The target is the TPR repeat-containing protein YrrB, from bacteria.

Target sequence: MESFEELVSRGEEALAQGAWHRAEECFRDAVALRPTSAHAHSRLGVALARQGRYEEALASFREALQLDPLYAPAYCNIGTVHGERGELEEAVRAYRKALELDPDYAVAHQNLAAVYKRLGRYEEFVRHMKRATRLAARGPRVAGRPGCLVTLLAAGAFLWWGR

Starting nanobody binder, numbered sequentially along the chain: DVQLVESGGGLVHPGGSLRLSCAASGRTDGIRATGWFRQAPGKDREFVAAIIRISGTTYYADSVQGRFTISRDNDKNSVYLQMNSLKPEDTAVYYCAAKARVISGGRDEYQYYWGRGTQVTVSS

Computed backbone of the complex, before any changes:
């Protein structure tokens, strides 16, 4: 039997390889072992969202927030679902909530910038892109995202999922 | 770097009230939010309530909504939980938790700091 940590790790590997269904299975098993983990519920939501199952993903993110309402990645991921669905003002509100909880959340700044650019709000786009760039330049941490360098090159082109 | 001390726990009858306090010390300028979790015997720790330091926005678990009120005093670096209409199901160890930035070490994200807990017992 795999441990919770092993299941989460395998789920992350599956996400990185684009194996969305396999990631979903790993994260469902992780949730079954530790149903009070906001992290596991949020990662399950990402796997579901990558399959286009947005309502199920949102339900998973909301479960994470019931377990820990201060869990910034869930708000960021809710924002990304809204952004993928073209619901830009809802995306702005969700990303700003993530930033209230963690002002140094580079992914949320990057994504909020992308949404502001799509809204034609270029001053806000530049402000948040600069902040995301400064945060990426401080050195990597935990997010483990190679995307820090990609942020500079893809300025506002993509929305990213929070960990 | 952040130290949290809970007080105010005790024994009360159903329907009674208690007020919990959580005083923060150390590097408190990095605190973004402070709140309460509780753990009953044999159960997982569960979220109770939290307040965002800057905005004052509050969050409550469904099971305590309308009965508990969280408040803050930023000048004293303290957070309070007023618990009214207490039920036997509220019996637990209540832990203060602060979401704060790590000051040193290799971490660059917010994490929880925890108090030692204070016992609340609601019994006839």
């Amino acid at each position: 039997m795999e441990s919770f940590e092993e299941l989460v790790s395998r789920g992350e590997e599956a996400l990185a390889q684009g194996a969305w269904h396999r990631a979903e299975e790993c994260f469902r098993d992780a949730v079954a072992l530790r149903p009070t983990s906001a992290h596991a519920h949020s990662r399950l939501g990402v796997a579901l969202a990558r399959q286009g199952r947005y309502e199920e993903a949102l339900a998973s993110f909301r479960e994470a927030l019931q377990l820990d309402p201060l869990y910034a990645p869930a708000y960021c991921n809710i924002g990304t679902v809204h952004g993928e669905r073209g619901e830009l003002e809802e995306a702005v509100r969700a990303y700003r909530k993530a930033l209230e909880l963690d002002p140094d959340y580079a992914v949320a700044h990057q994504n909020l910038a992308a949404v502001y650019k799509r809204l034609g709000r270029y001053e806000e786009f530049v402000r948040h892109m600069k902040r995301a760039t400064r945060l990426a330049a401080r050195g990597p941490r935990v997010a483990g995202r190679p995307g820090c360098l990609v942020t500079l090159l893809a300025a506002g082109a993509f929305l990213w999922w929070g960990r | 770097d952040v130290q949290l001390v809970e007080s105010g726990g005790g024994l009360v009858h159903p329907g009674g009230s208690l007020r919990l306090s959580c005083a923060a010390s150390g590097r408190t300028d990095g605190i973004r939010a402070t709140g309460w979790f509780r753990q009953a015997p044999g159960k997982d720790r569960e979220f109770v309530a939290a307040i965002i330091r800057i905005s004052g926005t509050t969050y409550y678990a469904d099971s305590v909504q309308g009965r508990f009120t969280i408040s803050r005093d930023n000048d004293k670096n303290s957070v309070y939980l007023q618990m009214n209409s207490l039920k036997p199901e509220d019996t637990a160890v209540y832990y203060c938790a602060a979401k704060a930035r790590v000051i040193s070490g290799g971490r660059d994200e917010y994490q929880y700091y925890w108090g030692r807990g204070t016992q609340v017992t609601v019994s006839s």

All structures and binding outcomes here are computed, not measured.

## Round 1

Two binder replacements enter together: Ile52 to Phe in CDR2 and Tyr112 to Val in CDR3. Ile52 grazes the target's Leu70, Glu100 and Leu101, while Tyr112 hydrogen-bonds to its Asp68 and lies against Asp68 and Leu70.

With both introduced, predicted binding falls far below that of the starting design, which remains the reference. No reliable pose emerges. Valine lacks tyrosine's reach and hydroxyl, and phenylalanine may crowd its site, but their effects cannot be separated.

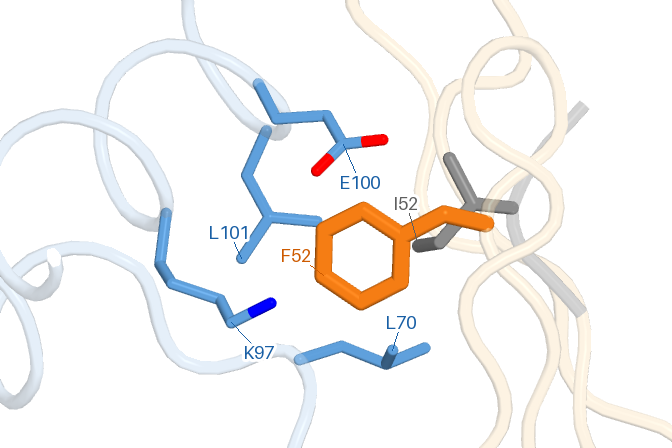
Ile52 to Phe beside target Leu70, Lys97, Glu100 and Leu101, with the old side chain gray, the new one orange and target residues blue. Dashes in these pictures mark polar contacts in a single prediction; the discussion ignores those that don't recur across predictions.

## Round 2

The binder's Arg32, a CDR1 residue resting on the target's Pro103, becomes Thr.

Against the target, the Thr32 form is predicted to perform far worse than the reference and is dropped. The complex cannot be modelled with confidence. Perhaps, in this background, the interface depends on arginine's long chain reaching the proline.

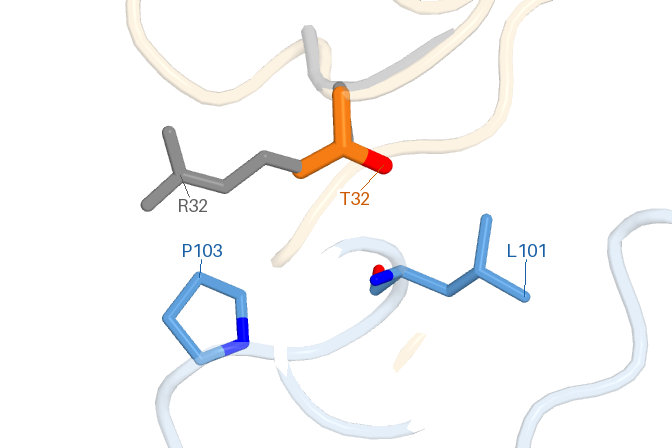
Arg32 to Thr, laid onto the reference pose near target Leu101 and Pro103.

## Round 3

The same binder position, with its contact to target Pro103, takes another replacement: Arg32 to Lys.

The computed verdict on this variant is detrimental, so Arg32 stays. Lysine still meets Pro103, and binder Tyr59 gains contact with target Leu101. However, binder Ala33 and Tyr112 come away from target Leu70, and binder Tyr110 from Pro103. Keeping a long, positive side chain seems insufficient to preserve the surrounding fit.

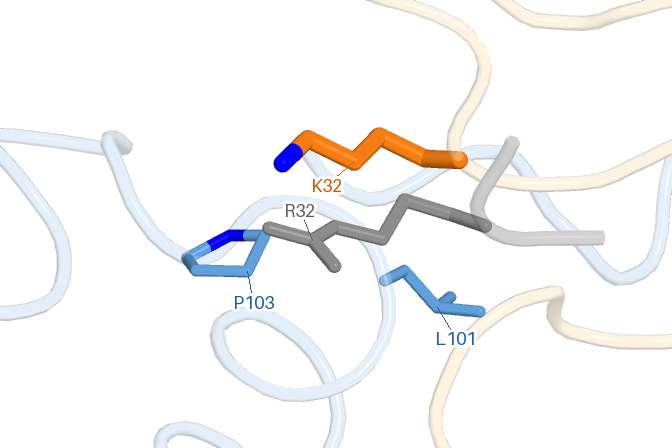
Arg32 to Lys, with target Leu101 and Pro103.

## Round 4

Binder Tyr112, which hydrogen-bonds to target Asp68 and covers both it and Leu70, changes to Asn.

The target is predicted to associate far less readily with this variant, and the reference stands. No dependable pose is found. Asparagine can donate a hydrogen bond, but it is probably too short to do so here and has no ring to lay against the leucine.

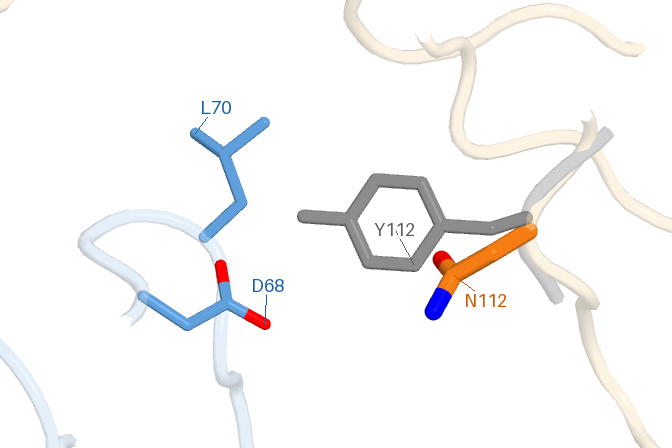
Tyr112 to Asn, with target Asp68 and Leu70.

## Round 5

The binder receives Asp29 to Ser in CDR1 and Thr57 to Asp in CDR2. Asp29 has no stable contact with the target, and Thr57 only brushes the target's Lys97 and Glu100.

When the pair is introduced, predicted binding improves, and this becomes the reference. Ser29 likewise makes no lasting contact. Asp57 forms a salt bridge with Lys97, although it also sits near the like-charged Glu100. The bridge is a plausible source of the gain, but neither replacement is tested alone.

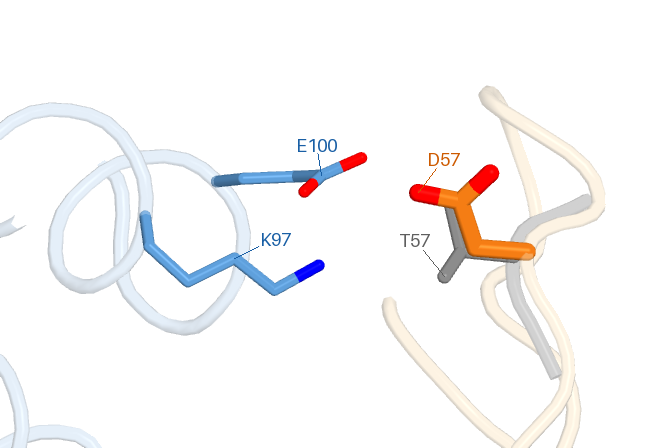
Thr57 to Asp, with target Lys97 and Glu100.

## Round 6

Arg32 to Thr is tried again, now in a binder carrying Ser29 and Asp57. The arginine still rests on target Pro103.

This form is predicted to perform better than the reference and takes its place. Thr32 hydrogen-bonds to the backbone of target Leu101 and nestles against Leu101 and Pro103. Elsewhere, binder Asp108 gains a salt bridge with target Arg138, and binder Tyr110 reaches target Asp104.

A short hydroxyl side chain may let the loop settle closer to the target. Since the same replacement was strongly unfavorable in round 2, its value appears to depend on Ser29, Asp57 or both.

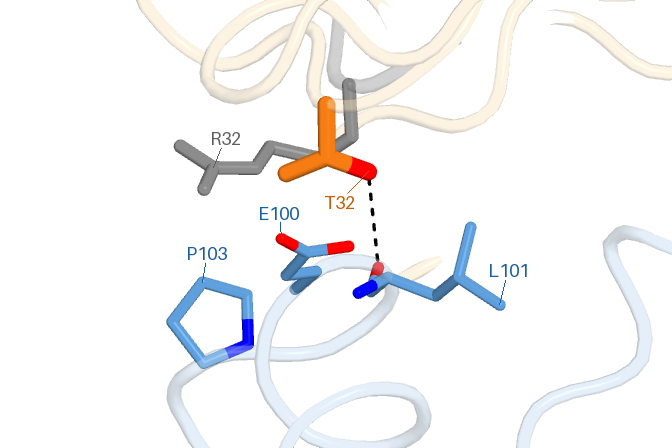
Arg32 to Thr, with target Glu100, Leu101 and Pro103.

## Round 7

In CDR3, binder Arg107 becomes Asn. The arginine skims the target's Arg141 and Arg145.

The computed verdict is inconsequential, and the reference keeps Arg107. Asn107 makes no steady target contact. Removing a positive charge near two others might be expected to help, but the original contact is probably too marginal to matter.

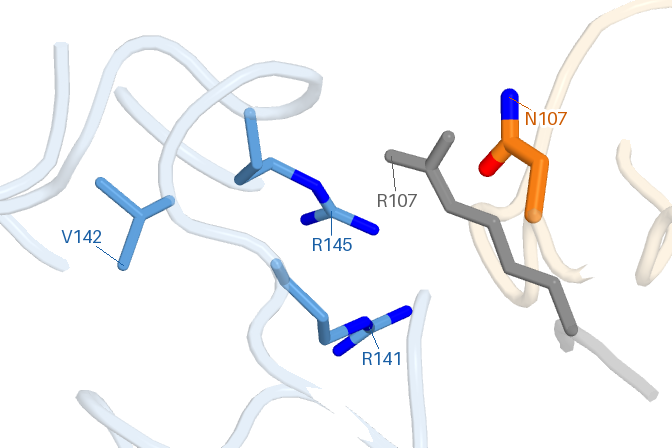
Arg107 to Asn, with target Arg141, Val142 and Arg145.

## Round 8

Binder Tyr59, in CDR2, changes to Phe. Its ring lies on target Pro69, and it hydrogen-bonds to target Lys97.

The target is predicted to associate about as readily with this variant as with the reference, which is retained. Phe59 keeps the proline contact without the hydrogen bond, while binder Ile52 picks up contacts with target Lys97 and Leu101. The hydroxyl thus seems dispensable, or the new packing compensates for it.

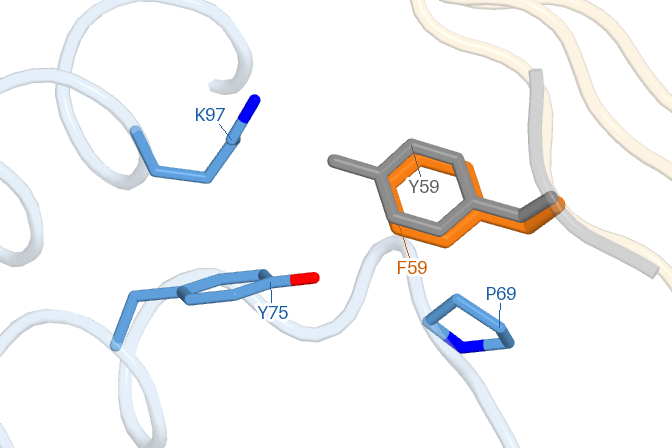
Tyr59 to Phe, with target Pro69, Tyr75 and Lys97.

## Round 9

Two CDR3 replacements are combined: Arg107 to Glu and Tyr110 to Trp. Binder Arg107 lightly touches target Arg141 and Arg145, and binder Tyr110 lies along target Asp102, Pro103 and Asp104.

If both are introduced, the prediction is a large impairment, so neither is kept. Glu107 forms a salt bridge with Arg145. Trp110 hydrogen-bonds to Asp102 and stays against Asp102 and Pro103, but loses Asp104. These mostly attractive contacts do not explain the size of the drop, and new polar bonds evidently need not mean a better design.

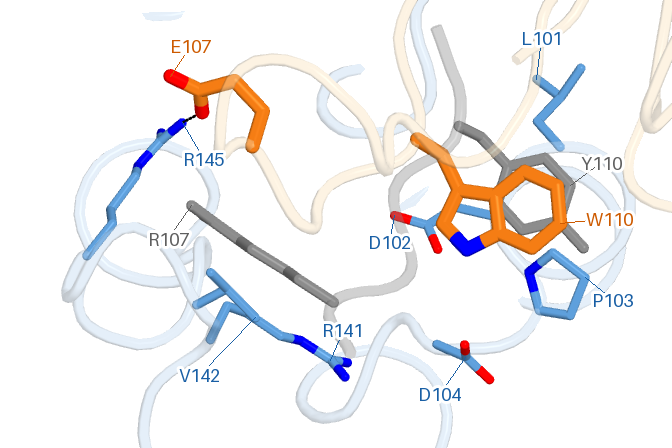
Tyr110 to Trp and Arg107 to Glu, with target Asp102, Pro103, Asp104, Arg141 and Arg145.

## Round 10

Binder Lys99, in CDR3, becomes Ser. The lysine leans on target Leu70 and hydrogen-bonds to its backbone.

The Ser99 form is predicted to perform far worse than the reference and is discarded. It yields no trustworthy pose. Lysine offers both a hydrocarbon stretch for the leucine and an amine for the backbone, and serine is likely too short to fill either role.

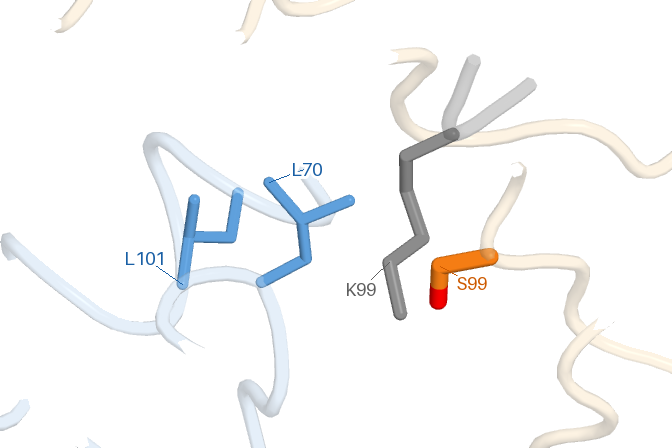
Lys99 to Ser, with target Leu70 and Leu101.

## Round 11

The binder takes Tyr59 to Asp and Arg107 to Trp. Tyr59 contacts target Pro69 and hydrogen-bonds to target Lys97, while Arg107 grazes target Arg141 and Arg145.

The computed verdict is strongly detrimental, leaving the reference unchanged. The model finds no convincing placement. Aspartate removes the ring from Pro69, and tryptophan adds rigid bulk near the target's arginines. Either could be responsible.

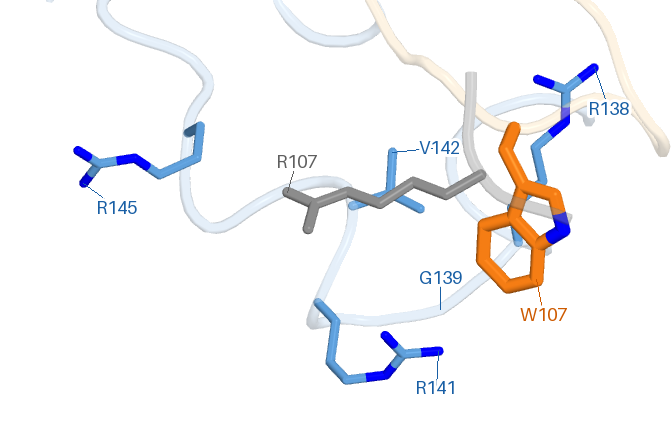
Arg107 to Trp, laid onto the reference pose near target Arg138, Arg141, Val142 and Arg145.

## Round 12

Binder Tyr110 becomes Phe and binder Tyr112 becomes Leu. The first spans target Asp102, Pro103 and Asp104; the second hydrogen-bonds to target Asp68 and lies against Asp68 and Leu70.

Predicted association is far weaker than for the reference, so both tyrosines stay. Phe110 holds Asp102 and Pro103 but not Asp104. Leu112 loses Asp68 and only just reaches Leu70. The loss at 112 echoes round 4 and may dominate, though Phe110 could contribute.

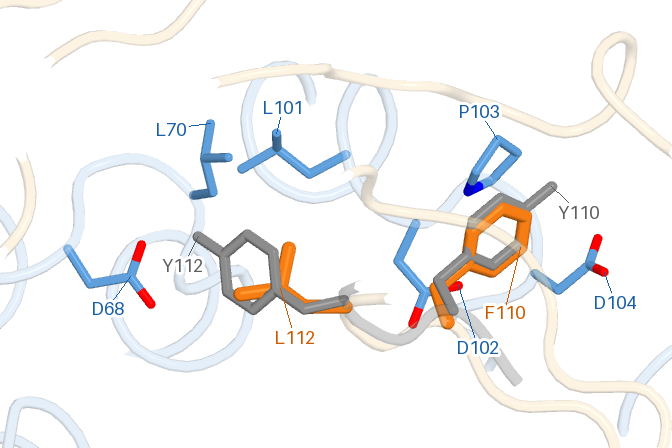
Tyr110 to Phe and Tyr112 to Leu, with target Asp68, Leu70, Asp102, Pro103 and Asp104.

## Round 13

Binder Tyr59, which sits on target Pro69 and hydrogen-bonds to target Lys97, is replaced by Trp.

With tryptophan introduced, predicted binding is severely impaired, and the reference stands. No credible pose results. Since phenylalanine is tolerated, the lost hydroxyl is an unlikely cause. The site probably fits a single ring but not the wider indole.

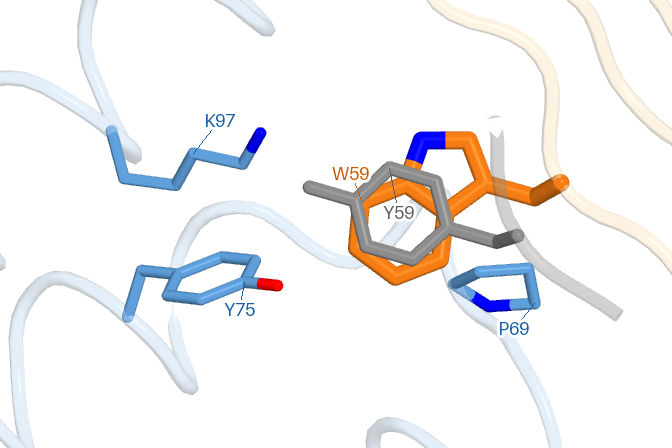
Tyr59 to Trp, with target Pro69, Tyr75 and Lys97.

## Round 14

Binder Ile52 changes to His. In the current reference, the isoleucine rests against target Glu100.

The His52 form is predicted to perform far worse and is set aside. Its placement on the target is uncertain. Histidine could in principle pair with glutamate, but a flat ring may fit poorly where a branched aliphatic chain sits. That reading is also compatible with Phe52 in round 1.

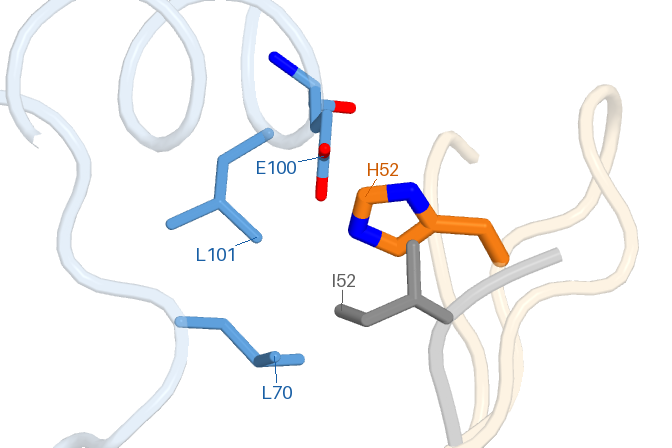
Ile52 to His, with target Leu70, Glu100 and Leu101.

## Round 15

Binder Arg107, in glancing contact with target Arg141 and Arg145, becomes Phe.

The computed verdict is strongly detrimental, so Arg107 remains. No well-defined pose is obtained, and the faint original contacts do not explain why. As asparagine is tolerated, the trouble probably lies in adding a hydrophobic ring, which might disturb the CDR3 loop, more than in losing the charge.

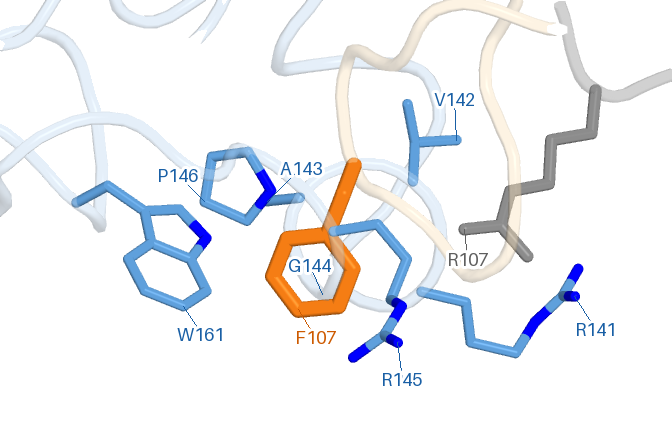
Arg107 to Phe, laid onto the reference pose near target Arg141, Val142, Arg145 and Trp161.

## Round 16

Binder Thr32 changes to Ser. The threonine hydrogen-bonds to the backbone of target Leu101 and touches both Leu101 and Pro103.

The target is predicted to associate about equally well with either form, and the reference keeps Thr32. Serine preserves the hydrogen bond and the Leu101 contact but gives up Pro103, and binder Tyr110 loses target Asp104. The shared hydroxyl appears to matter more than threonine's methyl group.

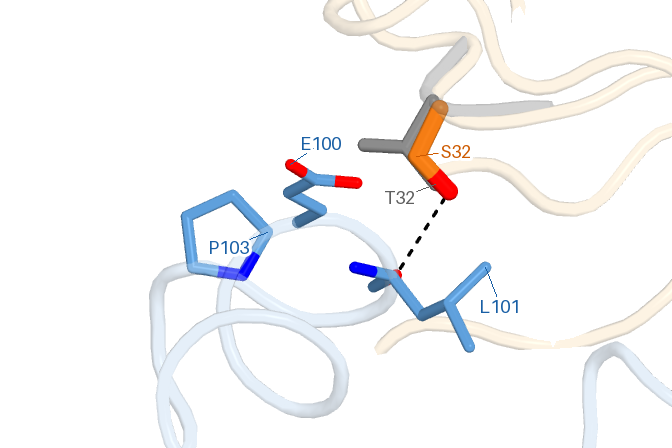
Thr32 to Ser, with target Glu100, Leu101 and Pro103.

## Round 17

In CDR1, binder Ala33, which sits against target Leu70, becomes Trp.

If this replacement is introduced, predicted binding is greatly impaired, so Ala33 stays. Trp33 contacts target Leu70 and Leu101. Binder Phe47 gains contact with Leu70, binder Tyr59 packs against target Lys97, and binder Lys99 forms a salt bridge with target Asp102.

However, binder Thr32 and Lys99 both lose their hydrogen bonds to the target backbone, and binder Tyr110 leaves Asp102. The large ring seems to wedge its neighbors out of place, at a cost the added contacts do not repay.

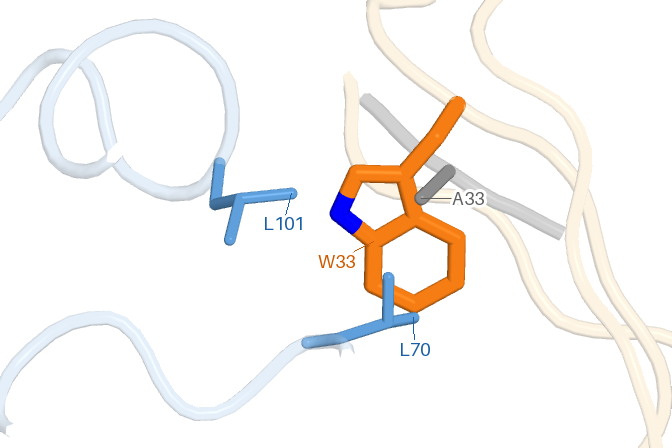
Ala33 to Trp, with target Leu70 and Leu101.

## What the predictions favor

The best design is the reference from round 6, carrying Asp29 to Ser, Arg32 to Thr and Thr57 to Asp. It is predicted to bind far better than the starting nanobody, with a confidently modelled interface.

Final sequence: DVQLVESGGGLVHPGGSLRLSCAASGRTSGITATGWFRQAPGKDREFVAAIIRISGDTYYADSVQGRFTISRDNDKNSVYLQMNSLKPEDTAVYYCAAKARVISGGRDEYQYYWGRGTQVTVSS

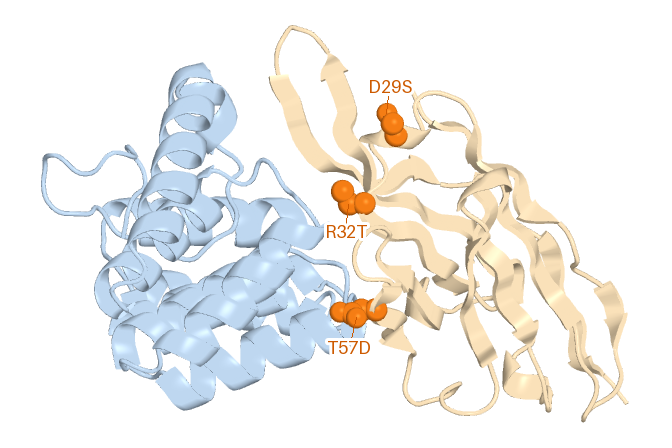
The whole final complex, with the target pale blue, the binder pale orange and the side chains that differ from the start as orange spheres.

The modelled interface centers on two target loops. At the target's Asp68 to Leu70, the predictions favor a binder with tyrosine at 112, long-reaching lysine at 99, small alanine at 33 and a single aromatic ring, Tyr or Phe, at 59. Binder Phe47 and Ala50 also pack here, and Asp44 meets target Thr36, though these are never varied.

Along the target's Lys97 to Asp104, they favor Thr or Ser at binder position 32, bonded to the Leu101 backbone, but only as tested alongside Ser29 and Asp57. Asp57 pairs with target Lys97, and aliphatic Ile52 rests on target Glu100. Binder Tyr110 covers the Asp102 to Asp104 loop and is changed only in combination. Binder Arg101 and Asp108, both unvaried, form salt bridges with target Asp104 and Arg138 respectively.

The predictions argue against shortening binder residues 99 or 112, placing tryptophan at 33 or 59, and putting rings at 52 or 107, where the latter accepts Arg or Asn. Overall, they favor side chains sized to preserve the close fit and backbone hydrogen bonds over bulkier ones that merely add contacts.